Scientist: The target is a bacterial GIY-YIG nuclease family protein, with the sequence MFYVYVIYSKKFDKIYIGQTMDLEIRLEEHNDGLSNYTKKFIPWELVYSEKADTRSDALRREKQLKSSRGRSFIWNDIIGKDKY

The starting antibody Fv, with its heavy chain (HC) and light chain (LC) each numbered sequentially, is VH: QVQLKESGPGLVAPSQSLSITCTVSGFSLTSKSVNWIRQPPGKGLEWLGMIYYDGDTRYNSALKSRLSITKDNSKSQVFLKMNSLQTDDTARYYCARGLFKFRRPSPPGYWGQGTLVTVSA VL: DIQMTQTTSSLSASLGDRVTISCRASHDIRNYLNWYQQKPDGTLKLLIYYANIDRSGVPSRFSGSGSGTDYSLTISNLEQEDVATYFCQQGRNFPATFGGGTKLEIK

The two are predicted to dock like this:
């Protein structure tokens, strides 16, 4: 099972889009400073996730989310509508 | 291996204060949050509050005036204090670690066994 | 505060059945929904978080679904070890409220 996910740093107003087989471990790595880009913007929270059955499907969805339209969806529909 | 264990007084008289200690291992209190949850006998779960990795706290508004959550990072201990106990505060009290380093409520992913506290005259 | 409702408080089923436990939030919780199993001895275990993310080590017969205000836990191929009380919990806003629980028994 693969997960395509989006994390958001509220403190720095940054997003990161990725895919993984183990979302719990990967989110922990991001917040422990073990990833180059994301260590700059700790803390991170999960704001979107979807399952993918294959690595190929996960990579395709990750690429779609990283596109201009995908990033607009994330900023407007996921982050923009979820204020707390 | 992540572990949490609650240690409390067992029996407490009404109007007194409750103090419970959660001793943790397998992780640092500077990296993850700890929640307190209780369950009265035969009833459901009630979230009481939590302490963040940086020491900030959140409380259930219904109990806020009576609750204090603190910690000692170097001793790997989290403390729950509740004042003005009544008989309906009888419950099993659990501490539980959040899965992630979130400011939003992180799911309690690792639970202690709970400790029973009985409030009786 | 966001209220969480599990309208079914008790449910009886047979081994091998597929059962569905429902949970409703008073407000949109945007998939910030967790499911817990409490065994008869009081032991608590997180099964599902973010509505449908499987916890490591949880049998694949457990699955979460739903969105908005309506969420479900499905247990396929029910086994004796699944006798427990199941709680939902929202994680969108503080306080992180629980549903009232659904007790599952094997008949």
């Amino acid at each position: 099972m693969f997960y395509v996910y989006v994390i958001y740093s509220k403190k720095f107003d940054k997003i990161y889009i990725g895919q993984t087989m183990d979302l719990e471990i990967r989110l922990e790595e991001h917040n422990d400073g073990l990833s180059n880009y994301t260590k700059k913007f700790i803390p991170w929270e999960l704001v979107y996730s979807e399952k993918a059955d294959t690595r190929s499907d996960a990579l395709r969805r990750e690429k779609q989310l990283k596109s201009s339209r995908g990033r607009s969806f994330i900023w407007n529909d996921i982050i923009g509508k979820d204020k707390y | 291996q992540v572990q949490l264990k609650e240690s409390g007084p067992g029996l407490v008289a009404p109007s007194q204060s409750l103090s419970i200690t959660c001793t943790v291992s397998g992780f640092s209190l500077t990296s993850k949050s700890v929640n307190w949850i209780r369950q009265p006998p035969g009833k459901g779960l009630e979230w009481l509050g939590m302490i963040y990795y940086d020491g900030d706290t959140r409380y259930n508004s219904a109990l806020k005036s009576r609750l204090s959550i603190t910690k000692d990072n170097s001793k790997s201990q989290v403390f729950l204090k509740m004042n003005s106990l009544q008989t309906d505060d009888t419950a099993r009290y659990y501490c539980a670690r959040g899965l992630f380093k979130f400011r939003r409520p992180s799911p309690p992913g690792y639970w202690g066994q709970g400790t029973l506290v009985t409030v009786s005259a | 505060d966001i209220q969480m409702t599990q309208t079914t408080s008790s449910l009886s089923a047979s081994l091998g059945d597929r059962v569905t436990i429902s949970c409703r939030a008073s407000h949109d919780i945007r998939n910030y929904l967790n499911w817990y199993q409490q065994k008869p001895d009081g032991t608590l275990k997180l099964l599902i978080y973010y509505a449908n993310i499987d916890r490591s080590g949880v049998p694949s017969r457990f699955s979460g679904s739903g969105s908005g205000t309506d969420y479900s836990l499905t247990i396929s191929n029910l086994e004796q070890e699944d006798v427990a009380t199941y709680f939902c919990q929202q994680g969108r806003n503080f306080p992180a409220t629980f549903g009232g629980g659904t007790k599952l028994e094997i008949k």

Colleague: All structures here are models, and every effect on binding is predicted by scoring them, not measured.

Scientist: The first step combines HC F100V, HC R104A and LC N93K. What happens?

Colleague: It ranks worse than the starting design, our reference. In the reference, HC F100 in CDR-H3 rests against target E24 and L27, HC R104 forms salt bridges with E45 and D82, and LC N93 only grazes Y84. The variant has no reliable pose. Losing a ring and a charge partner could both matter.

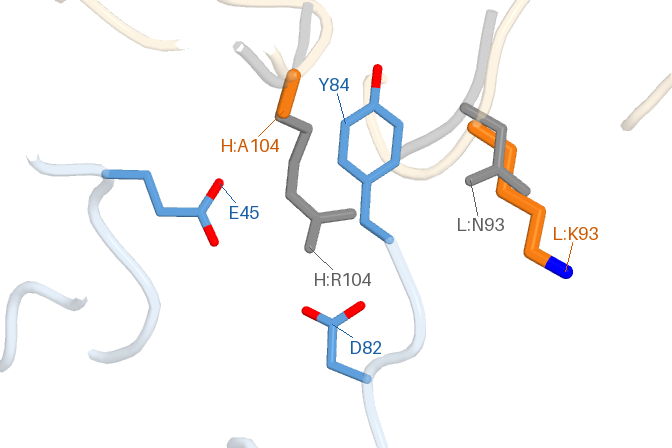
HC R104A and LC N93K near target E45, D82 and Y84, with old side chains gray, new ones orange and target residues blue. In every panel, a dashed line is a polar contact in that particular model; the discussion ignores those that don't recur across predictions.

Scientist: What about HC S33Y with HC K101I?

Colleague: The modelled interface deteriorates. Neither serine nor tyrosine at HC 33 holds a steady contact, and isoleucine meets target N31 much as lysine does. Elsewhere, LC N93 settles against target Y84, while LC D54 loses its backbone hydrogen bond to Y3. The contacts offer no clear explanation.

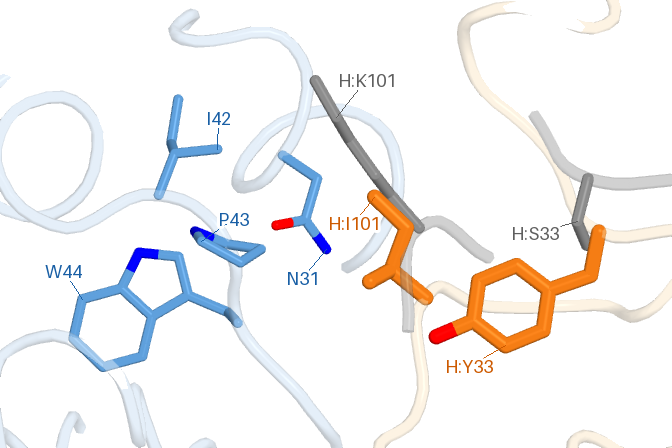
HC K101I and HC S33Y, with target N31, I42, P43 and W44.

Scientist: And HC L99I, HC F100V and LC Y50W together?

Colleague: That is inferior by the score. HC I99 still touches target E24, but the smaller V100 reaches only L27. In CDR-L2, W50 keeps target L46 and S49, yet lacks the tyrosine's contact with Y48 and hydrogen bond to the V47 backbone. No single mutation can be blamed.

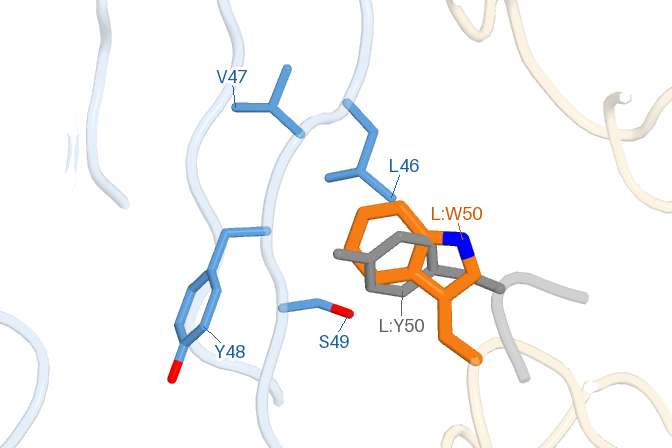
LC Y50W beside target L46, V47, Y48 and S49.

Scientist: How do HC Y53G and LC D54T fare?

Colleague: They are expected to hurt, and the pose becomes uncertain. HC Y53 only brushes target P43, whereas LC D54 has a backbone hydrogen bond to Y3 and a salt bridge with K51. Neutral threonine cannot replace that charge pairing, which is one plausible cause.

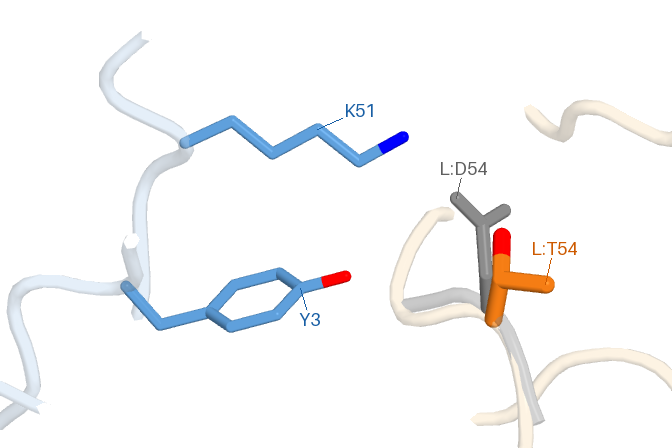
LC D54T with target Y3 and K51.

Scientist: Suppose we make HC L99A, HC F100W and LC Y32R.

Colleague: The design ranks far worse, with no dependable pose. These mutations shrink one side chain on target E24, enlarge its neighbor on E24 and L27, and replace the CDR-L1 tyrosine that hydrogen-bonds to the L46 backbone. Their effects cannot be separated.

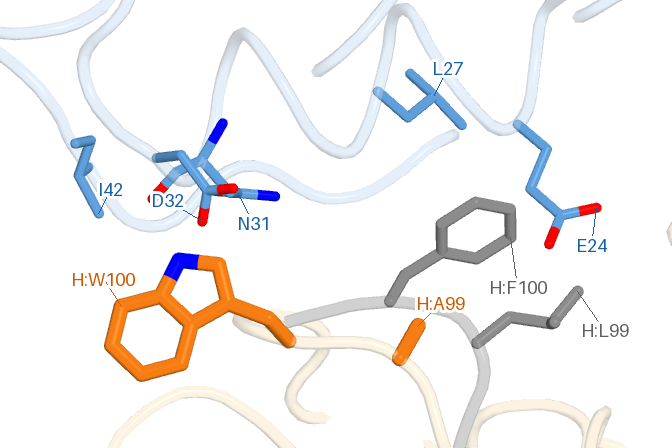
HC F100W and HC L99A near target E24, L27 and N31, with the variant laid onto the earlier pose.

Scientist: What does HC F102L do alone?

Colleague: The modelled interface deteriorates sharply. HC F102 lies across target W44, E45 and L46, and with leucine there is no convincing placement of the antibody. Both are hydrophobic, so the broad, flat ring is probably what suits this surface.

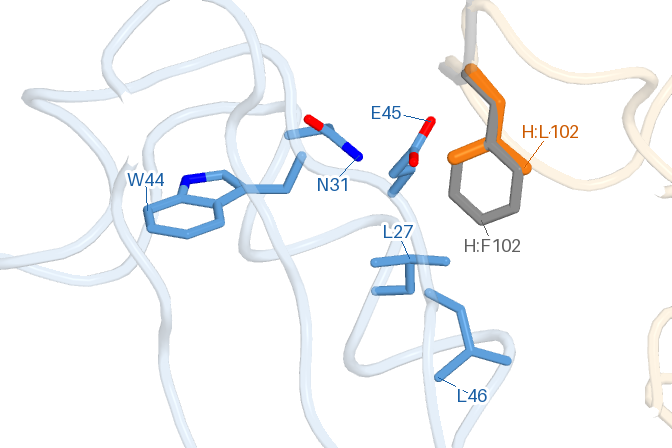
HC F102L among target L27, N31, W44, E45 and L46.

Scientist: And LC Y49L, in the framework?

Colleague: It is far inferior by the score, again without a trustworthy pose. The tyrosine makes only glancing contact with target L23 and E24, too little to explain this. Its ring may support the neighboring binding loops.

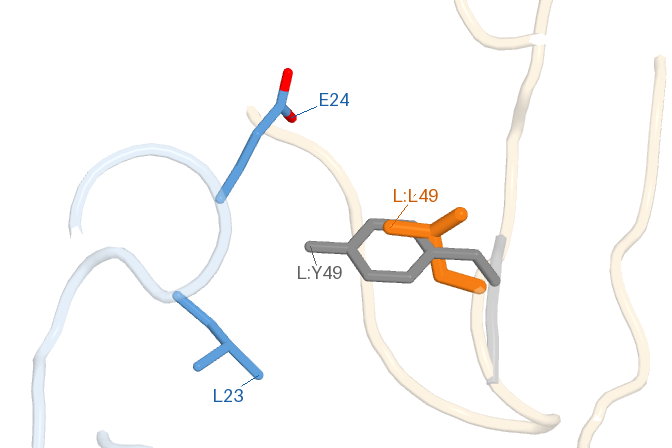
LC Y49L near target L23 and E24, with the variant laid onto the earlier pose.

Scientist: Next come HC L99F, HC F102V and LC I53L.

Colleague: That set is expected to hurt badly, and its pose is unresolved. In the reference, HC L99 touches target E24, and LC I53 sits against Y3 and L23. Losing the HC F102 ring could be enough, given the leucine result, though the other mutations may contribute.

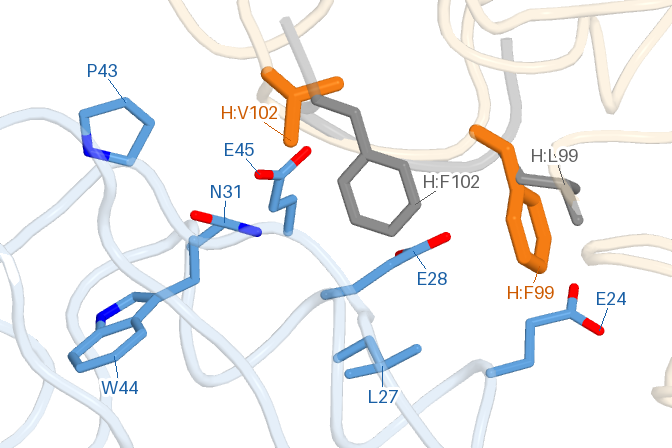
HC F102V and HC L99F, with target E24, L27, N31, W44 and E45.

Scientist: What comes of HC R103L?

Colleague: It ranks about the same, so the starting design remains the reference. The arginine's backbone hydrogen bond to target Y84 gives way to leucine packing against E45. Meanwhile, HC F102 moves from W44, E45 and L46 to N31, I42 and P43. The loop apparently has another arrangement of similar merit.

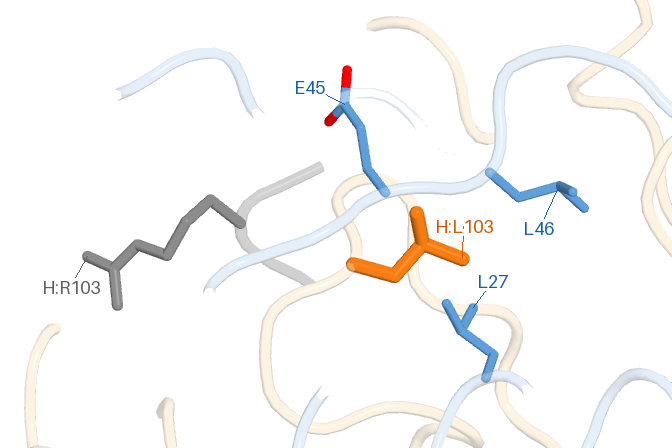
HC R103L near target L27, E45 and L46, with the old binder laid onto the new pose.

Scientist: How about HC R103W with LC Y32R?

Colleague: The modelled interface improves, and both mutations enter the reference. HC W103 gives up the Y84 bond and covers target L27, E45 and L46, while HC F102 again moves to N31, I42 and P43. LC R32 trades the L46 backbone bond for a salt bridge with D82. A large ring over the leucines and a positive charge beside an acid both make sense, but neither is tested alone.

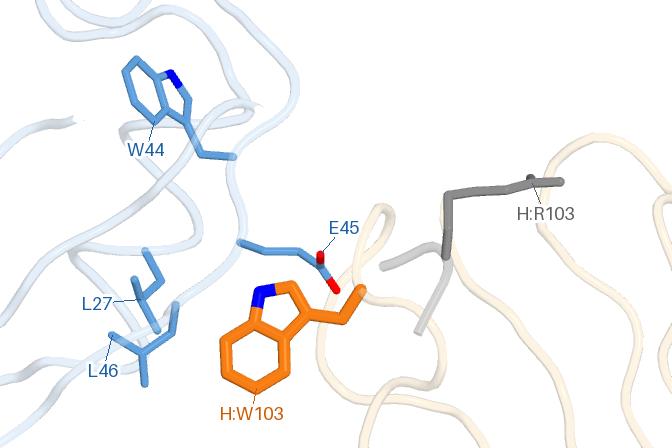
HC R103W with target L27, W44, E45 and L46, with the old binder laid onto the new pose.

Scientist: On that background, what does LC Y50W do?

Colleague: It ranks better and is carried forward. Both rings lie along the target strand from L46 to S49, and tryptophan's larger face may cover it well enough to outweigh the lost V47 backbone bond. Its earlier setback came with other mutations and a different reference, so that result did not settle its worth.

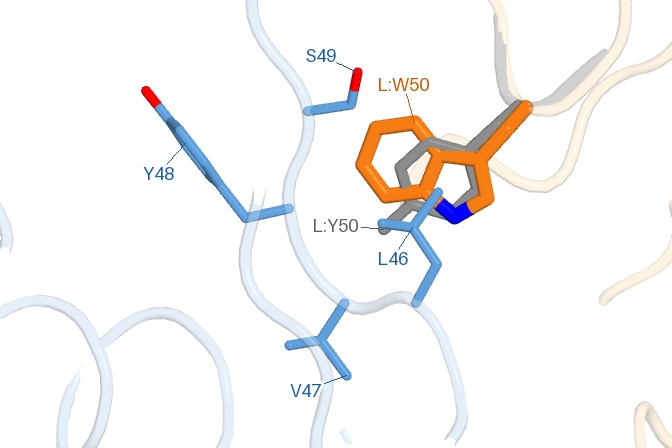
LC Y50W along target L46, V47, Y48 and S49.

Scientist: Now take HC W103P, LC R32Y and LC W50Y.

Colleague: The result is far inferior by the score. Proline leaves target L27 and L46 and scarcely reaches E45, and HC F102 returns to its original patch. The LC tyrosines regain their bonds to the target backbone, but R32's salt bridges, to E45 and D82 in this reference, disappear. The restored bonds evidently do not compensate.

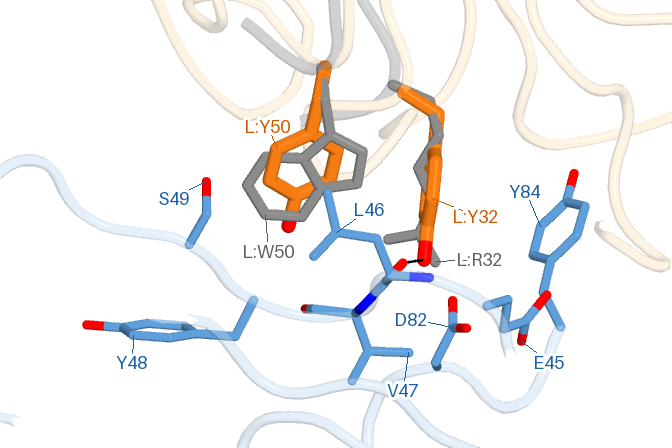
LC W50Y and LC R32Y, with target E45 through S49, D82 and Y84.

Scientist: What of HC F100L, HC F102W and LC R32Y?

Colleague: They rank much worse. HC L100 keeps target E24 and L27 and adds E28. HC W102 hydrogen-bonds to the N31 backbone but loses I42 and P43, and LC Y32 makes only faint contacts in place of the salt bridges. Lost packing and lost charge pairing are both candidates.

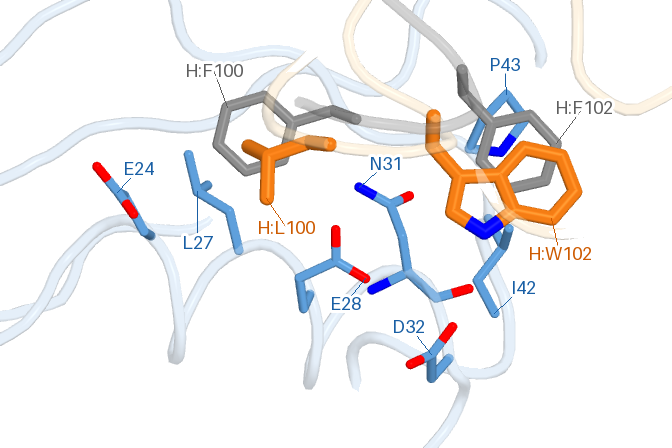
HC F102W and HC F100L, with target E24, L27, E28, N31, I42 and P43.

Scientist: And LC Y49N?

Colleague: It is expected to hurt greatly. The tyrosine now rests against target E24, and asparagine leaves no credible pose. Since both a small polar side chain and leucine fare poorly here, the position seems to need a ring.

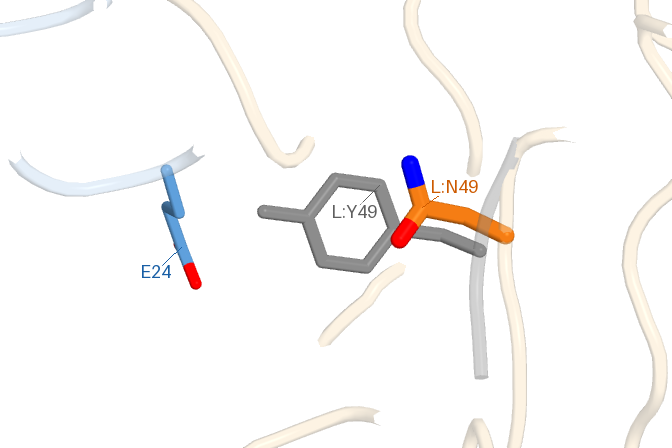
LC Y49N beside target E24.

Scientist: What happens with HC F100Y, LC R30K and LC Y49F?

Colleague: That design is superior by the score and becomes the reference. HC Y100 hydrogen-bonds to the target E24 backbone and packs against L27 and E28. LC F49 keeps the E24 contact without a hydroxyl. LC K30 only skims the target, giving up arginine's bonds to D77, I78 and D82 but perhaps easing repulsion from K81.

Elsewhere, LC W50 gains a hydrogen bond to the target L46 backbone and LC S56 bonds to E24, while LC R32 loses its D82 bridge. The credit belongs to the combination.

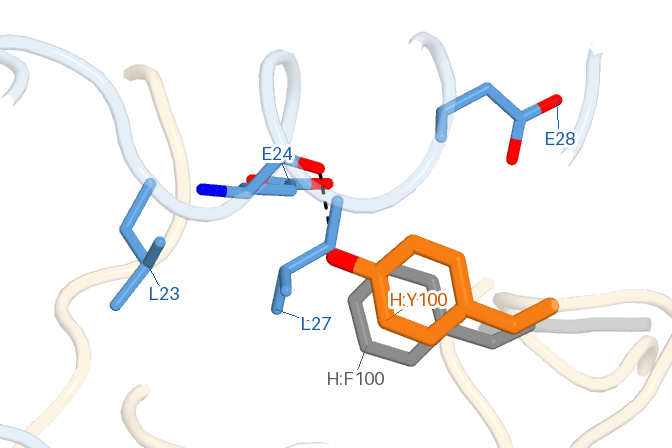
HC F100Y with target L23, E24, L27 and E28.

Scientist: How does HC L99A with LC W50Y compare?

Colleague: It ranks far worse. Alanine loses leucine's slight contact with target E24 and E28. LC Y50 covers less of the strand and bonds to the V47 backbone instead of L46. HC Y100 also loses its hold on E24 and L27. This fits the preference for tryptophan, although HC L99 may help shape its loop.

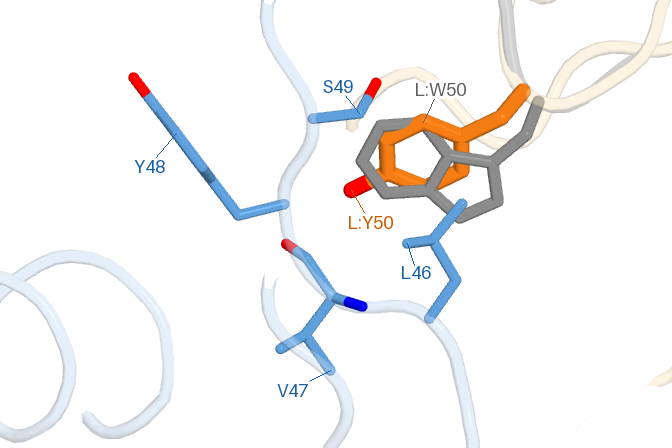
LC W50Y against target L46, V47, Y48 and S49.

Scientist: And HC L99G, HC F102E and LC S56T?

Colleague: The modelled interface deteriorates severely, and the pose shifts. HC G99 makes no lasting contact. HC E102 abandons target N31, I42 and P43 for E45, putting an acid beside an acid. LC T56 keeps the hydrogen bond to D22 but loses those to E24. New salt bridges form elsewhere without rescuing the design.

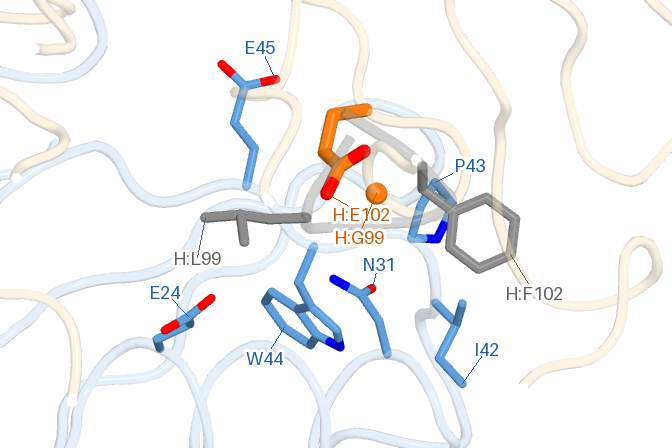
HC F102E and HC L99G, with target E24, N31, I42, P43 and E45.

Scientist: What does HC Y100L do by itself?

Colleague: It is inferior by the score. Leucine still meets target L27 and E28 but cannot supply the hydrogen bond to the E24 backbone, and LC S56 loses its E24 bonds too. Tyrosine seems to help organize this region, though this comparison cannot separate its ring from its hydroxyl.

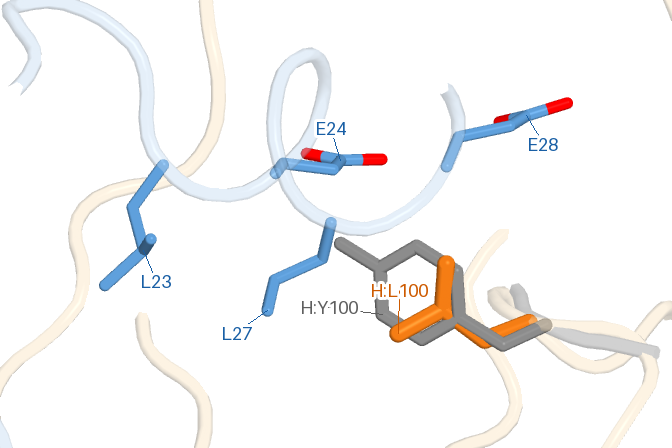
HC Y100L near target L23, E24, L27 and E28.

Scientist: Which design is best overall?

Colleague: The one carrying HC F100Y and R103W with LC R30K, Y32R, Y49F and Y50W. It ranks far better than the start and has a confidently predicted interface. Its sequence is VH: QVQLKESGPGLVAPSQSLSITCTVSGFSLTSKSVNWIRQPPGKGLEWLGMIYYDGDTRYNSALKSRLSITKDNSKSQVFLKMNSLQTDDTARYYCARGLYKFWRPSPPGYWGQGTLVTVSA VL: DIQMTQTTSSLSASLGDRVTISCRASHDIKNRLNWYQQKPDGTLKLLIFWANIDRSGVPSRFSGSGSGTDYSLTISNLEQEDVATYFCQQGRNFPATFGGGTKLEIK

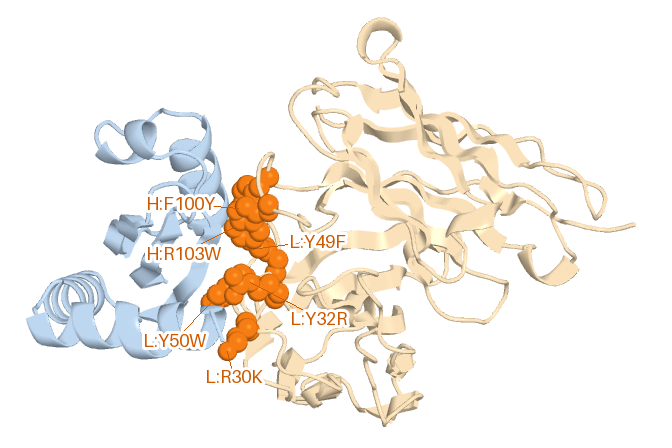
The whole final complex, with the target pale blue, the binder pale orange and side chains that differ from the start as orange spheres.

Scientist: So what does this target want from a binder?

Colleague: The predictions favor aromatic side chains across its helix and strand surface. That means HC Y100 at target E24, L27 and E28, HC F102 at N31, I42 and P43, HC W103 over L27 and L46, and LC W50 along L46 to S49. Framework position LC 49 appears to need a ring too, with phenylalanine accepted.

Around these, the favored design pairs opposite charges: HC K32 with target E28, LC R55 with E24, LC R92 with D82, and LC D54 with K51. In CDR-L2, I53 adds packing on target Y3 and L23, while N52 and S56 supply hydrogen bonds. Several of these residues are never varied, so their roles are inferred from contacts.

The predictions argue against non-aromatic replacements at HC 100, HC 102 and LC 49, and against returning LC 50 to tyrosine. With evidence only from combined mutations, they also discourage shrinking HC L99, putting proline at HC 103, and removing the charge at LC R32 or LC D54.